# Editing a minibinder against a DUF6471 protein

Our target was a DUF6471 domain-containing protein from Arcobacteraceae, possibly one domain of the full protein.

Target sequence: MSIKLEEYAKNKIRSEMKMRKITTKEMCDLLDEKLGIKLKPQSFNNKISRSDFRATFFFECMYAIGVKSIQIEIDEIEFNEKTEGGNSNVKI

Starting minibinder: MSEREREEELERLFRRLFEYALSGDPEQMERVLRRIEEVLAEAGAEDPSARRLRIIAESFLSMMRAS

Every structure and binding effect described here was computed, and none was measured.

## p.Phe14Arg

Our first candidate, p.Phe14Arg in the binder's first helix, was predicted to be severely damaging. Phe14 had rested against the target's Ala55, Thr56 and Phe59, and with arginine there, no reliable complex emerged. That largely nonpolar surface probably had little to offer a charged group. The starting design remained the reference, the best so far.

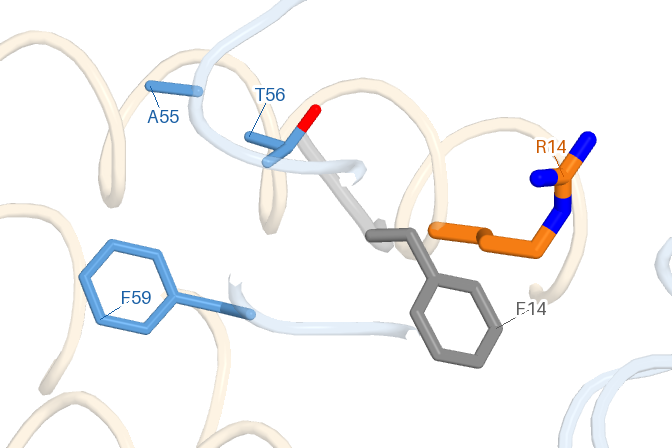
Binder edit p.Phe14Arg beside target Ala55, Thr56 and Phe59, with the old side chain gray, the new one orange and target residues blue. Only one of the repeated predictions is pictured each time, with dashes for its possible hydrogen bonds; the text goes by what most predictions agree on, which may be fewer bonds.

## p.Glu7Ala

Next came p.Glu7Ala, also in helix 1, which was predicted to be tolerated. Glu7 had only grazed the target's Arg54, and alanine made no lasting contact, so there was apparently little to lose. We kept the reference.

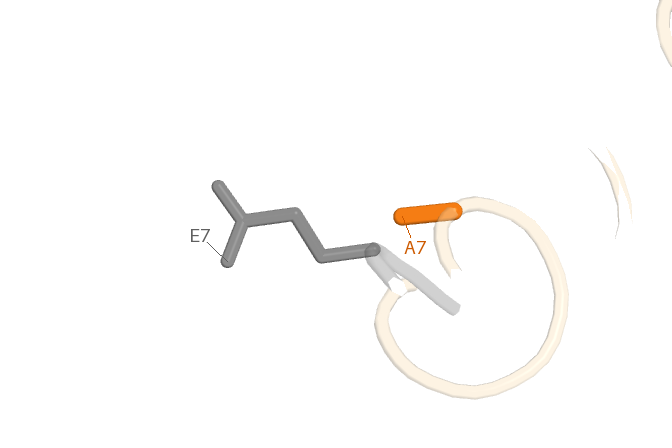
Binder edit p.Glu7Ala, with no target residue near enough to draw.

## p.Glu11Arg and p.Phe18Tyr

With p.Glu11Arg and p.Phe18Tyr in helix 1, the candidate badly underperformed in silico. Glu11 had formed a salt bridge to target Arg54 and a hydrogen bond to the backbone of Ala55, while Phe18 had sat among target Leu5, Tyr8, Ala9, Phe58 and Phe59. The new binder could not be placed with confidence. Charge repulsion at position 11 or a buried hydroxyl at 18 could each have been responsible.

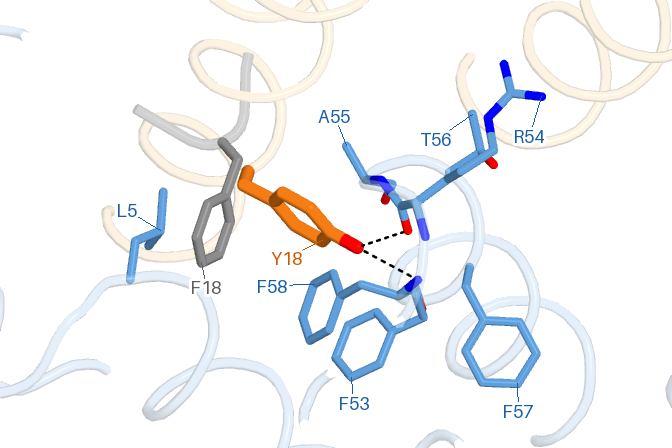
Binder edit p.Phe18Tyr with target Leu5 and the stretch from Phe53 to Phe58.

## p.Gly24Ser and p.Arg52Tyr

Pairing p.Gly24Ser, in the loop after helix 1, with p.Arg52Tyr, in helix 3, was predicted to be highly damaging. Gly24 had merely brushed target Gln71, but Arg52 had lain along target Leu35 and Ile37 and paired with Glu60. No dependable binding mode remained. Trading a flexible positive side chain for a rigid ring was a plausible cause, though the loop edit could not be excluded.

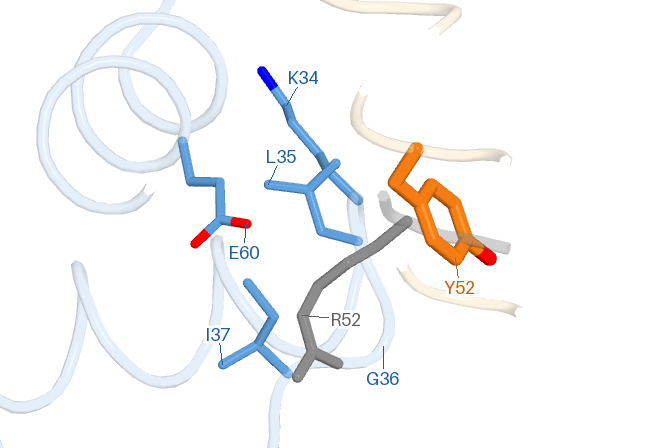
Binder edit p.Arg52Tyr near target Leu35, Ile37 and Glu60.

## p.Glu11Asp, p.Phe18Leu, p.Ser23Arg and p.Ile56Val

This candidate combined p.Glu11Asp, p.Phe18Leu, p.Ser23Arg and p.Ile56Val, and it outperformed the reference in silico. In helix 1, Asp11 stayed against target Arg54 without the earlier salt bridge or hydrogen bond. Leu18 kept the phenylalanine's partners except Ala9, and position 23 had no steady contact before or after. In helix 3, Val56 met target Leu35, Phe59, Glu60 and Tyr63, just as isoleucine had.

Elsewhere, binder Leu53 reached target Glu60, and binder Phe60 lost target Ile70. Smaller side chains may have let the helices settle better, but the contacts gave no clear explanation. All four edits entered the new reference.

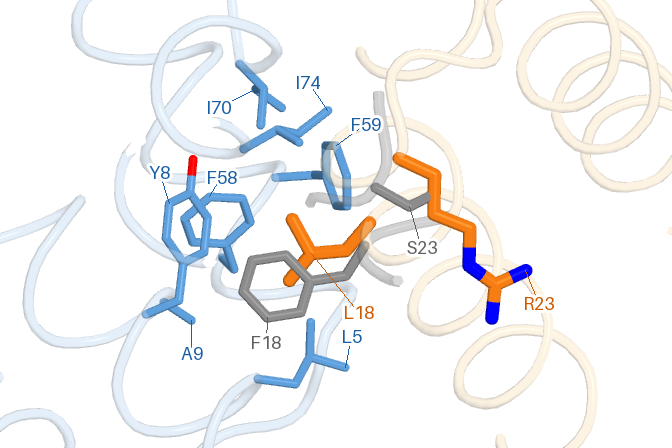
Binder edits p.Phe18Leu and p.Ser23Arg with target Leu5, Tyr8, Phe58, Phe59 and Ile70.

## p.Arg15Gly and p.Phe60Lys

Together, p.Arg15Gly and p.Phe60Lys were predicted to be tolerated. In helix 1, a salt bridge to target Glu6 gave way to glancing contact with Leu5 and Ala55. In helix 3, packing against target Phe59 became a light touch on Lys68. Neither original side chain seemed essential, unless the edits offset each other. The reference stood.

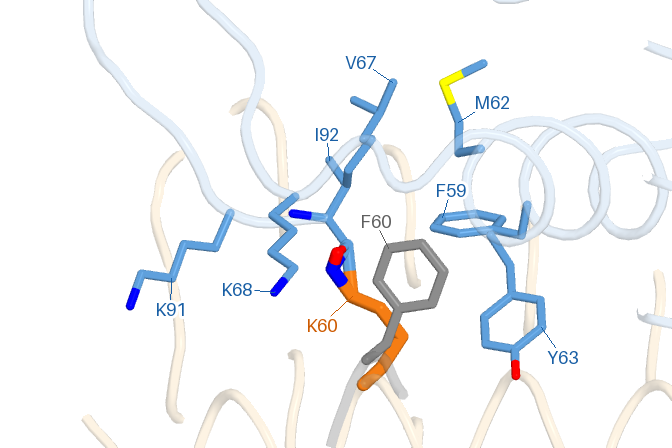
Binder edit p.Phe60Lys near target Phe59, Met62, Tyr63 and Lys68.

## p.Gly24Arg and p.Arg52Lys

The candidate bearing p.Gly24Arg and p.Arg52Lys performed about as well as the reference in silico. The loop lost its faint contact with target Gln71, and the binder shifted. Lys52 lay against target Leu35 and Ile37, like the arginine, and also formed a salt bridge with Glu60. This suggested that a long, positive side chain suited position 52, but neither edit was retained.

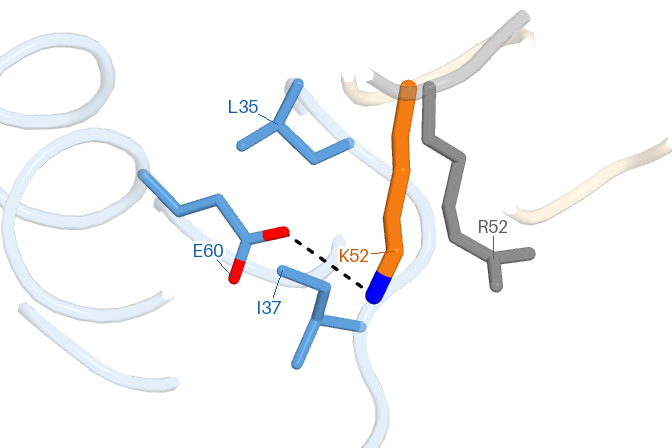
Binder edit p.Arg52Lys with target Leu35, Ile37 and Glu60, the old binder overlaid on the new pose.

## p.Leu53Ile

On its own, p.Leu53Ile in helix 3 was predicted to be damaging. Leucine had fitted against target Thr56 and Glu60, whereas isoleucine hardly reached them. A new backbone hydrogen bond between binder Glu7 and target Arg54 did not compensate. Since these side chains are isomers, shape probably mattered: isoleucine branches closer to the backbone. Leu53 stayed.

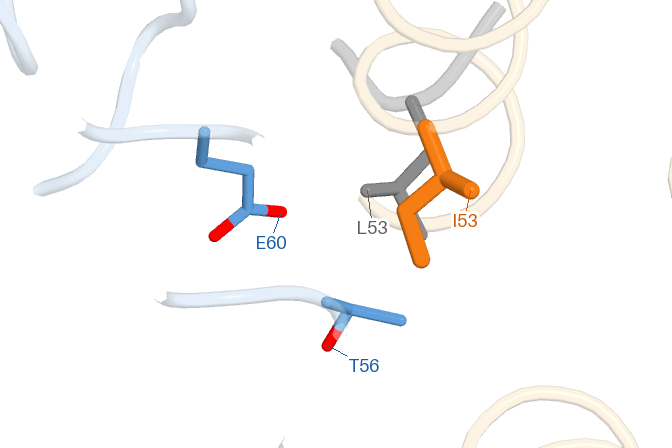
Binder edit p.Leu53Ile facing target Thr56 and Glu60.

## p.Arg15Glu

Reversing a charge in helix 1 with p.Arg15Glu was predicted to be advantageous. The salt bridge to target Glu6 disappeared, and Glu15 settled against target Met1 and Ala55 instead. Binder Leu22 also gained target Lys4, and binder Phe60 gained target Met62. As the glycine variant had hinted, that bridge seemed dispensable, and the new packing may have been worth more. This candidate became the reference.

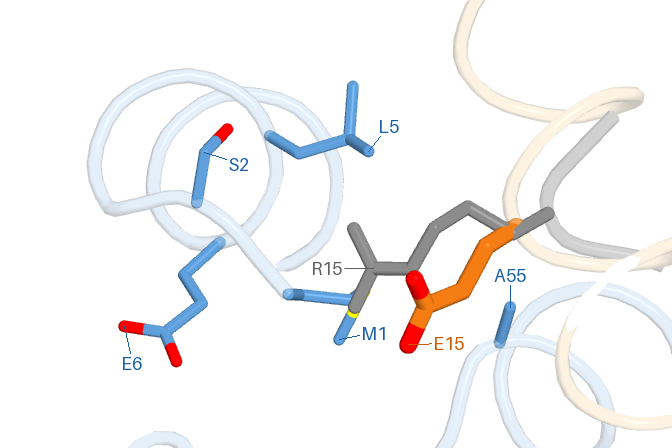
Binder edit p.Arg15Glu with target Met1, Leu5, Glu6 and Ala55.

## p.Met63Ile and p.Met64Leu

Near the end of helix 3, p.Met63Ile and p.Met64Leu together outperformed the reference in silico. Ile63 leaned on target Lys68 as methionine had, position 64 had no steady partner either way, and binder Leu22 lost target Lys4. The contacts did not account for the gain, although less flexible side chains may have helped. Both edits were carried forward.

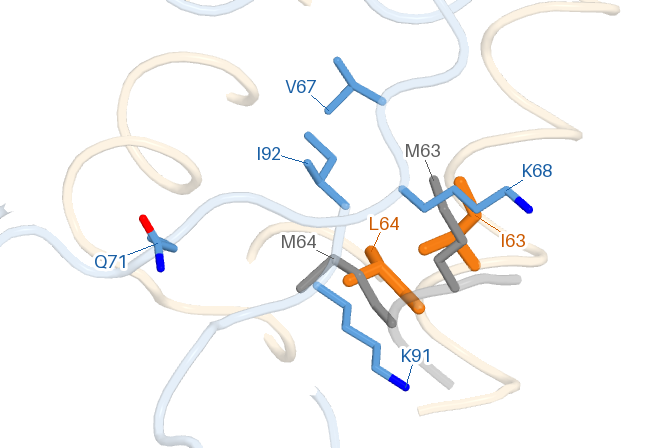
Binder edits p.Met63Ile and p.Met64Leu near target Val67, Lys68 and Gln71.

## p.Leu18Tyr and p.Met29Tyr

Two tyrosines, from p.Leu18Tyr and p.Met29Tyr, were predicted to be damaging. Tyr18 gave up target Tyr8, added Met1, Ala9 and Ile70, and hydrogen-bonded to the Ala9 backbone. In helix 2, Tyr29 skimmed target Phe59 and Ile70, where methionine had lacked steady contact. Meanwhile, binder Glu15 lost target Ala55. The added bulk may have disturbed the fit despite the new contacts, and we retained neither edit.

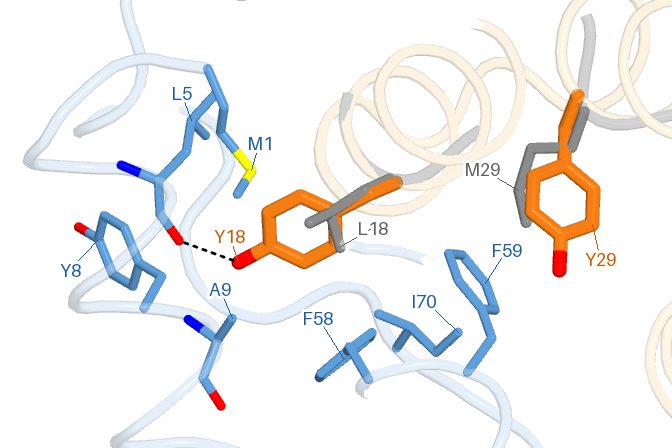
Binder edits p.Leu18Tyr and p.Met29Tyr with target Leu5, Ala9, Phe59 and Ile70, the old binder overlaid on the new pose.

## p.Phe14Tyr and p.Ala21Arg

Introducing p.Phe14Tyr and p.Ala21Arg into helix 1 made the candidate underperform sharply in silico. Position 14 lost target Ala55, Thr56 and Phe59, and position 21 lost its slight contacts with target Tyr8, Ile70 and Ile92. The binder moved, and its Glu15 lost a hydrogen bond to the target's Met1 backbone and its packing on Ala55. Both edits brought polar groups to largely hydrophobic surfaces, so either could have dislodged the helix. The reference was unchanged.

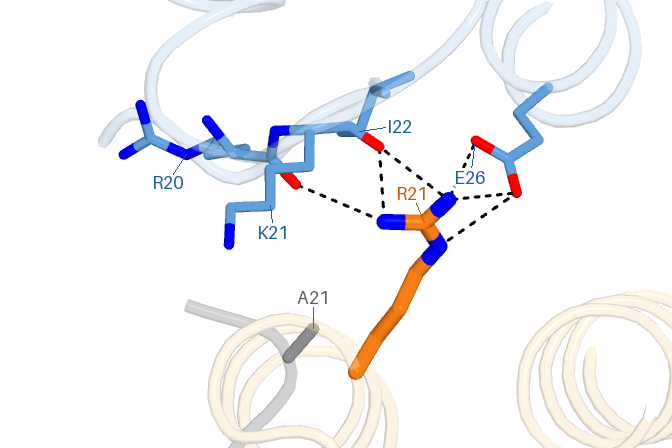
Binder edit p.Ala21Arg near target Arg20, Lys21, Ile22 and Glu26, the old binder overlaid on the new pose.

## p.Leu18Trp and p.Ile63Val

For p.Leu18Trp with p.Ile63Val, the predicted effect was strongly damaging. Trp18 kept the leucine's partners and added target Ala9, while Val63 scarcely reached target Lys68. The binder shifted, and its Phe60 lost target Met62 and Tyr63. A large ring may have levered the binder out of place, or valine may have been too short. Both edits were dropped.

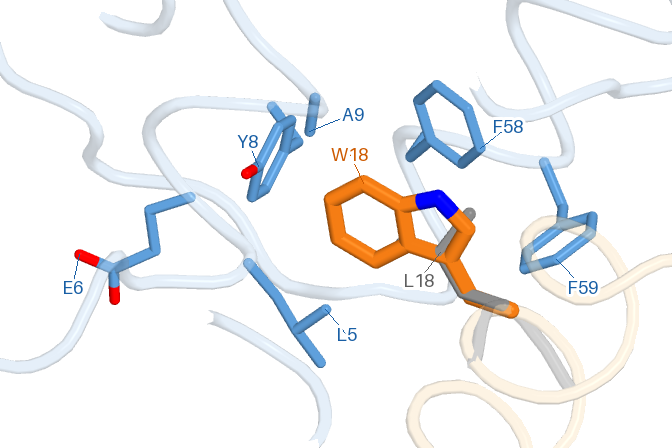
Binder edit p.Leu18Trp among target Leu5, Tyr8, Ala9, Phe58 and Phe59, the old binder overlaid on the new pose.

## p.Leu22Val and p.Ser62Glu

Edits p.Leu22Val and p.Ser62Glu were predicted to be tolerated. Late in helix 1, Val22 preserved the contact with target Tyr8 and added Phe79, so a smaller hydrophobic residue appeared sufficient. Position 62, in helix 3, had no lasting target contact in either form. We stayed with the reference.

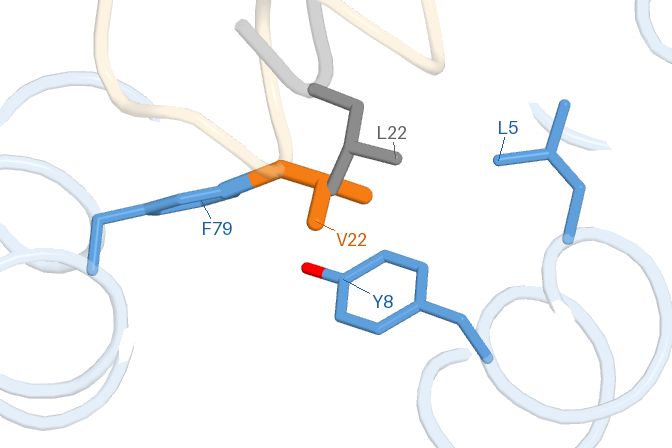
Binder edit p.Leu22Val with target Leu5, Tyr8 and Phe79.

## p.Leu18Glu and p.Leu53Tyr

The candidate with p.Leu18Glu and p.Leu53Tyr underperformed by a wide margin in silico. Leu18 had nestled among target Leu5, Tyr8, Phe58 and Phe59, and Leu53 against target Thr56 and Glu60. Without them, no credible arrangement was found. Burying a carboxylate at 18 was probably costly, and position 53 had already looked sensitive to shape. We kept both leucines.

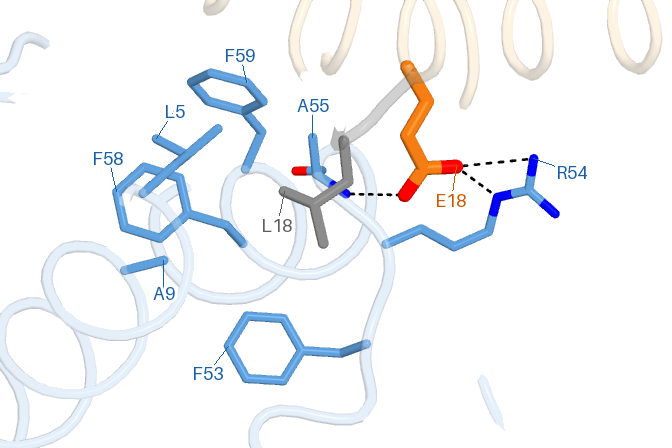
Binder edit p.Leu18Glu with target Leu5, Ala9, Phe58 and Phe59.

## p.Ala21Tyr and p.Gly44Pro

Combining p.Ala21Tyr with p.Gly44Pro was predicted to be advantageous. Where alanine had only brushed the target, Tyr21 lay against its Phe58, Phe59 and Ile70. Position 44, in a binder loop, had no steady contact before or after. Binder Leu18 exchanged target Tyr8 for Ala9 and Ala55, binder Leu22 gained target Lys12, and binder Phe60 lost target Tyr63.

The ring plausibly filled hydrophobic space that suited arginine poorly, though proline may also have helped by stiffening the loop. Both edits joined the reference.

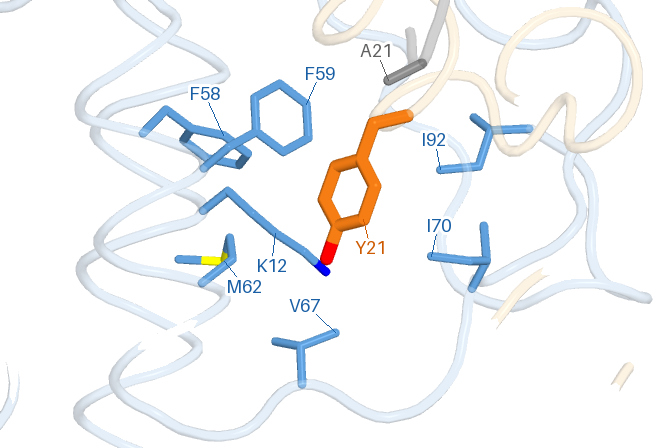
Binder edit p.Ala21Tyr with target Lys12, Phe58, Phe59, Met62 and Ile70.

## The final design

That last candidate was the best overall. It far outperformed the starting design in silico and had a confidently predicted interface. It carried p.Glu11Asp, p.Arg15Glu, p.Phe18Leu, p.Ala21Tyr, p.Ser23Arg, p.Gly44Pro, p.Ile56Val, p.Met63Ile and p.Met64Leu.

Final sequence: MSEREREEELDRLFERLLEYYLRGDPEQMERVLRRIEEVLAEAPAEDPSARRLRIVAESFLSILRAS

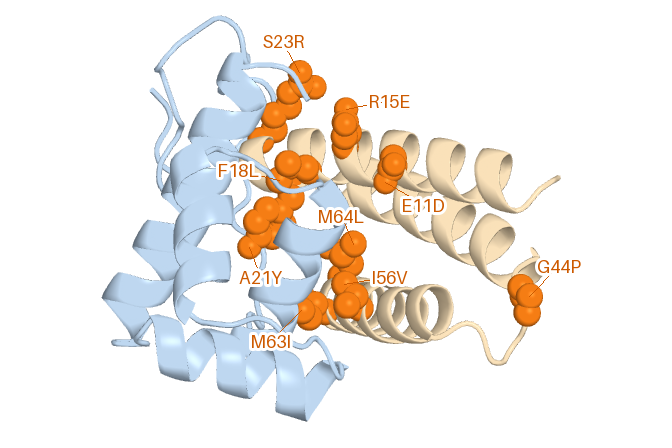
The final complex, with the target pale blue, the binder pale orange and side chains that differ from the start as orange spheres.

## What this target wanted from a binder

The predictions favored hydrophobic packing around target Phe58 and Phe59. From helix 1, the binder supplied Phe14, Leu17, a compact Leu18 and the ring of Tyr21. From helix 3, Val56 and Phe60 also met Phe59, Leu53 fitted against target Thr56, and Ile63 and Leu64 reached target Ile70.

Around that core, the predictions favored an acidic binder residue at 11 facing target Arg54, glutamate at 15 near target Met1, and arginine or lysine at 52 near target Glu60. Leucine or valine served at 22, beside target Tyr8. In the final model, the binder's Arg23 and Gly24 also made backbone hydrogen bonds with target Glu73.

The clearest things to avoid were arginine at binder position 14 and isoleucine at 53, each predicted to be damaging alone. Candidates with tyrosine, tryptophan or glutamate at 18, arginine at 11 or 21, or tyrosine at 14, 52 or 53 also underperformed, though always alongside another edit. Overall, the predictions favored side chains that matched the shape of the hydrophobic surface, with charges kept at its rim.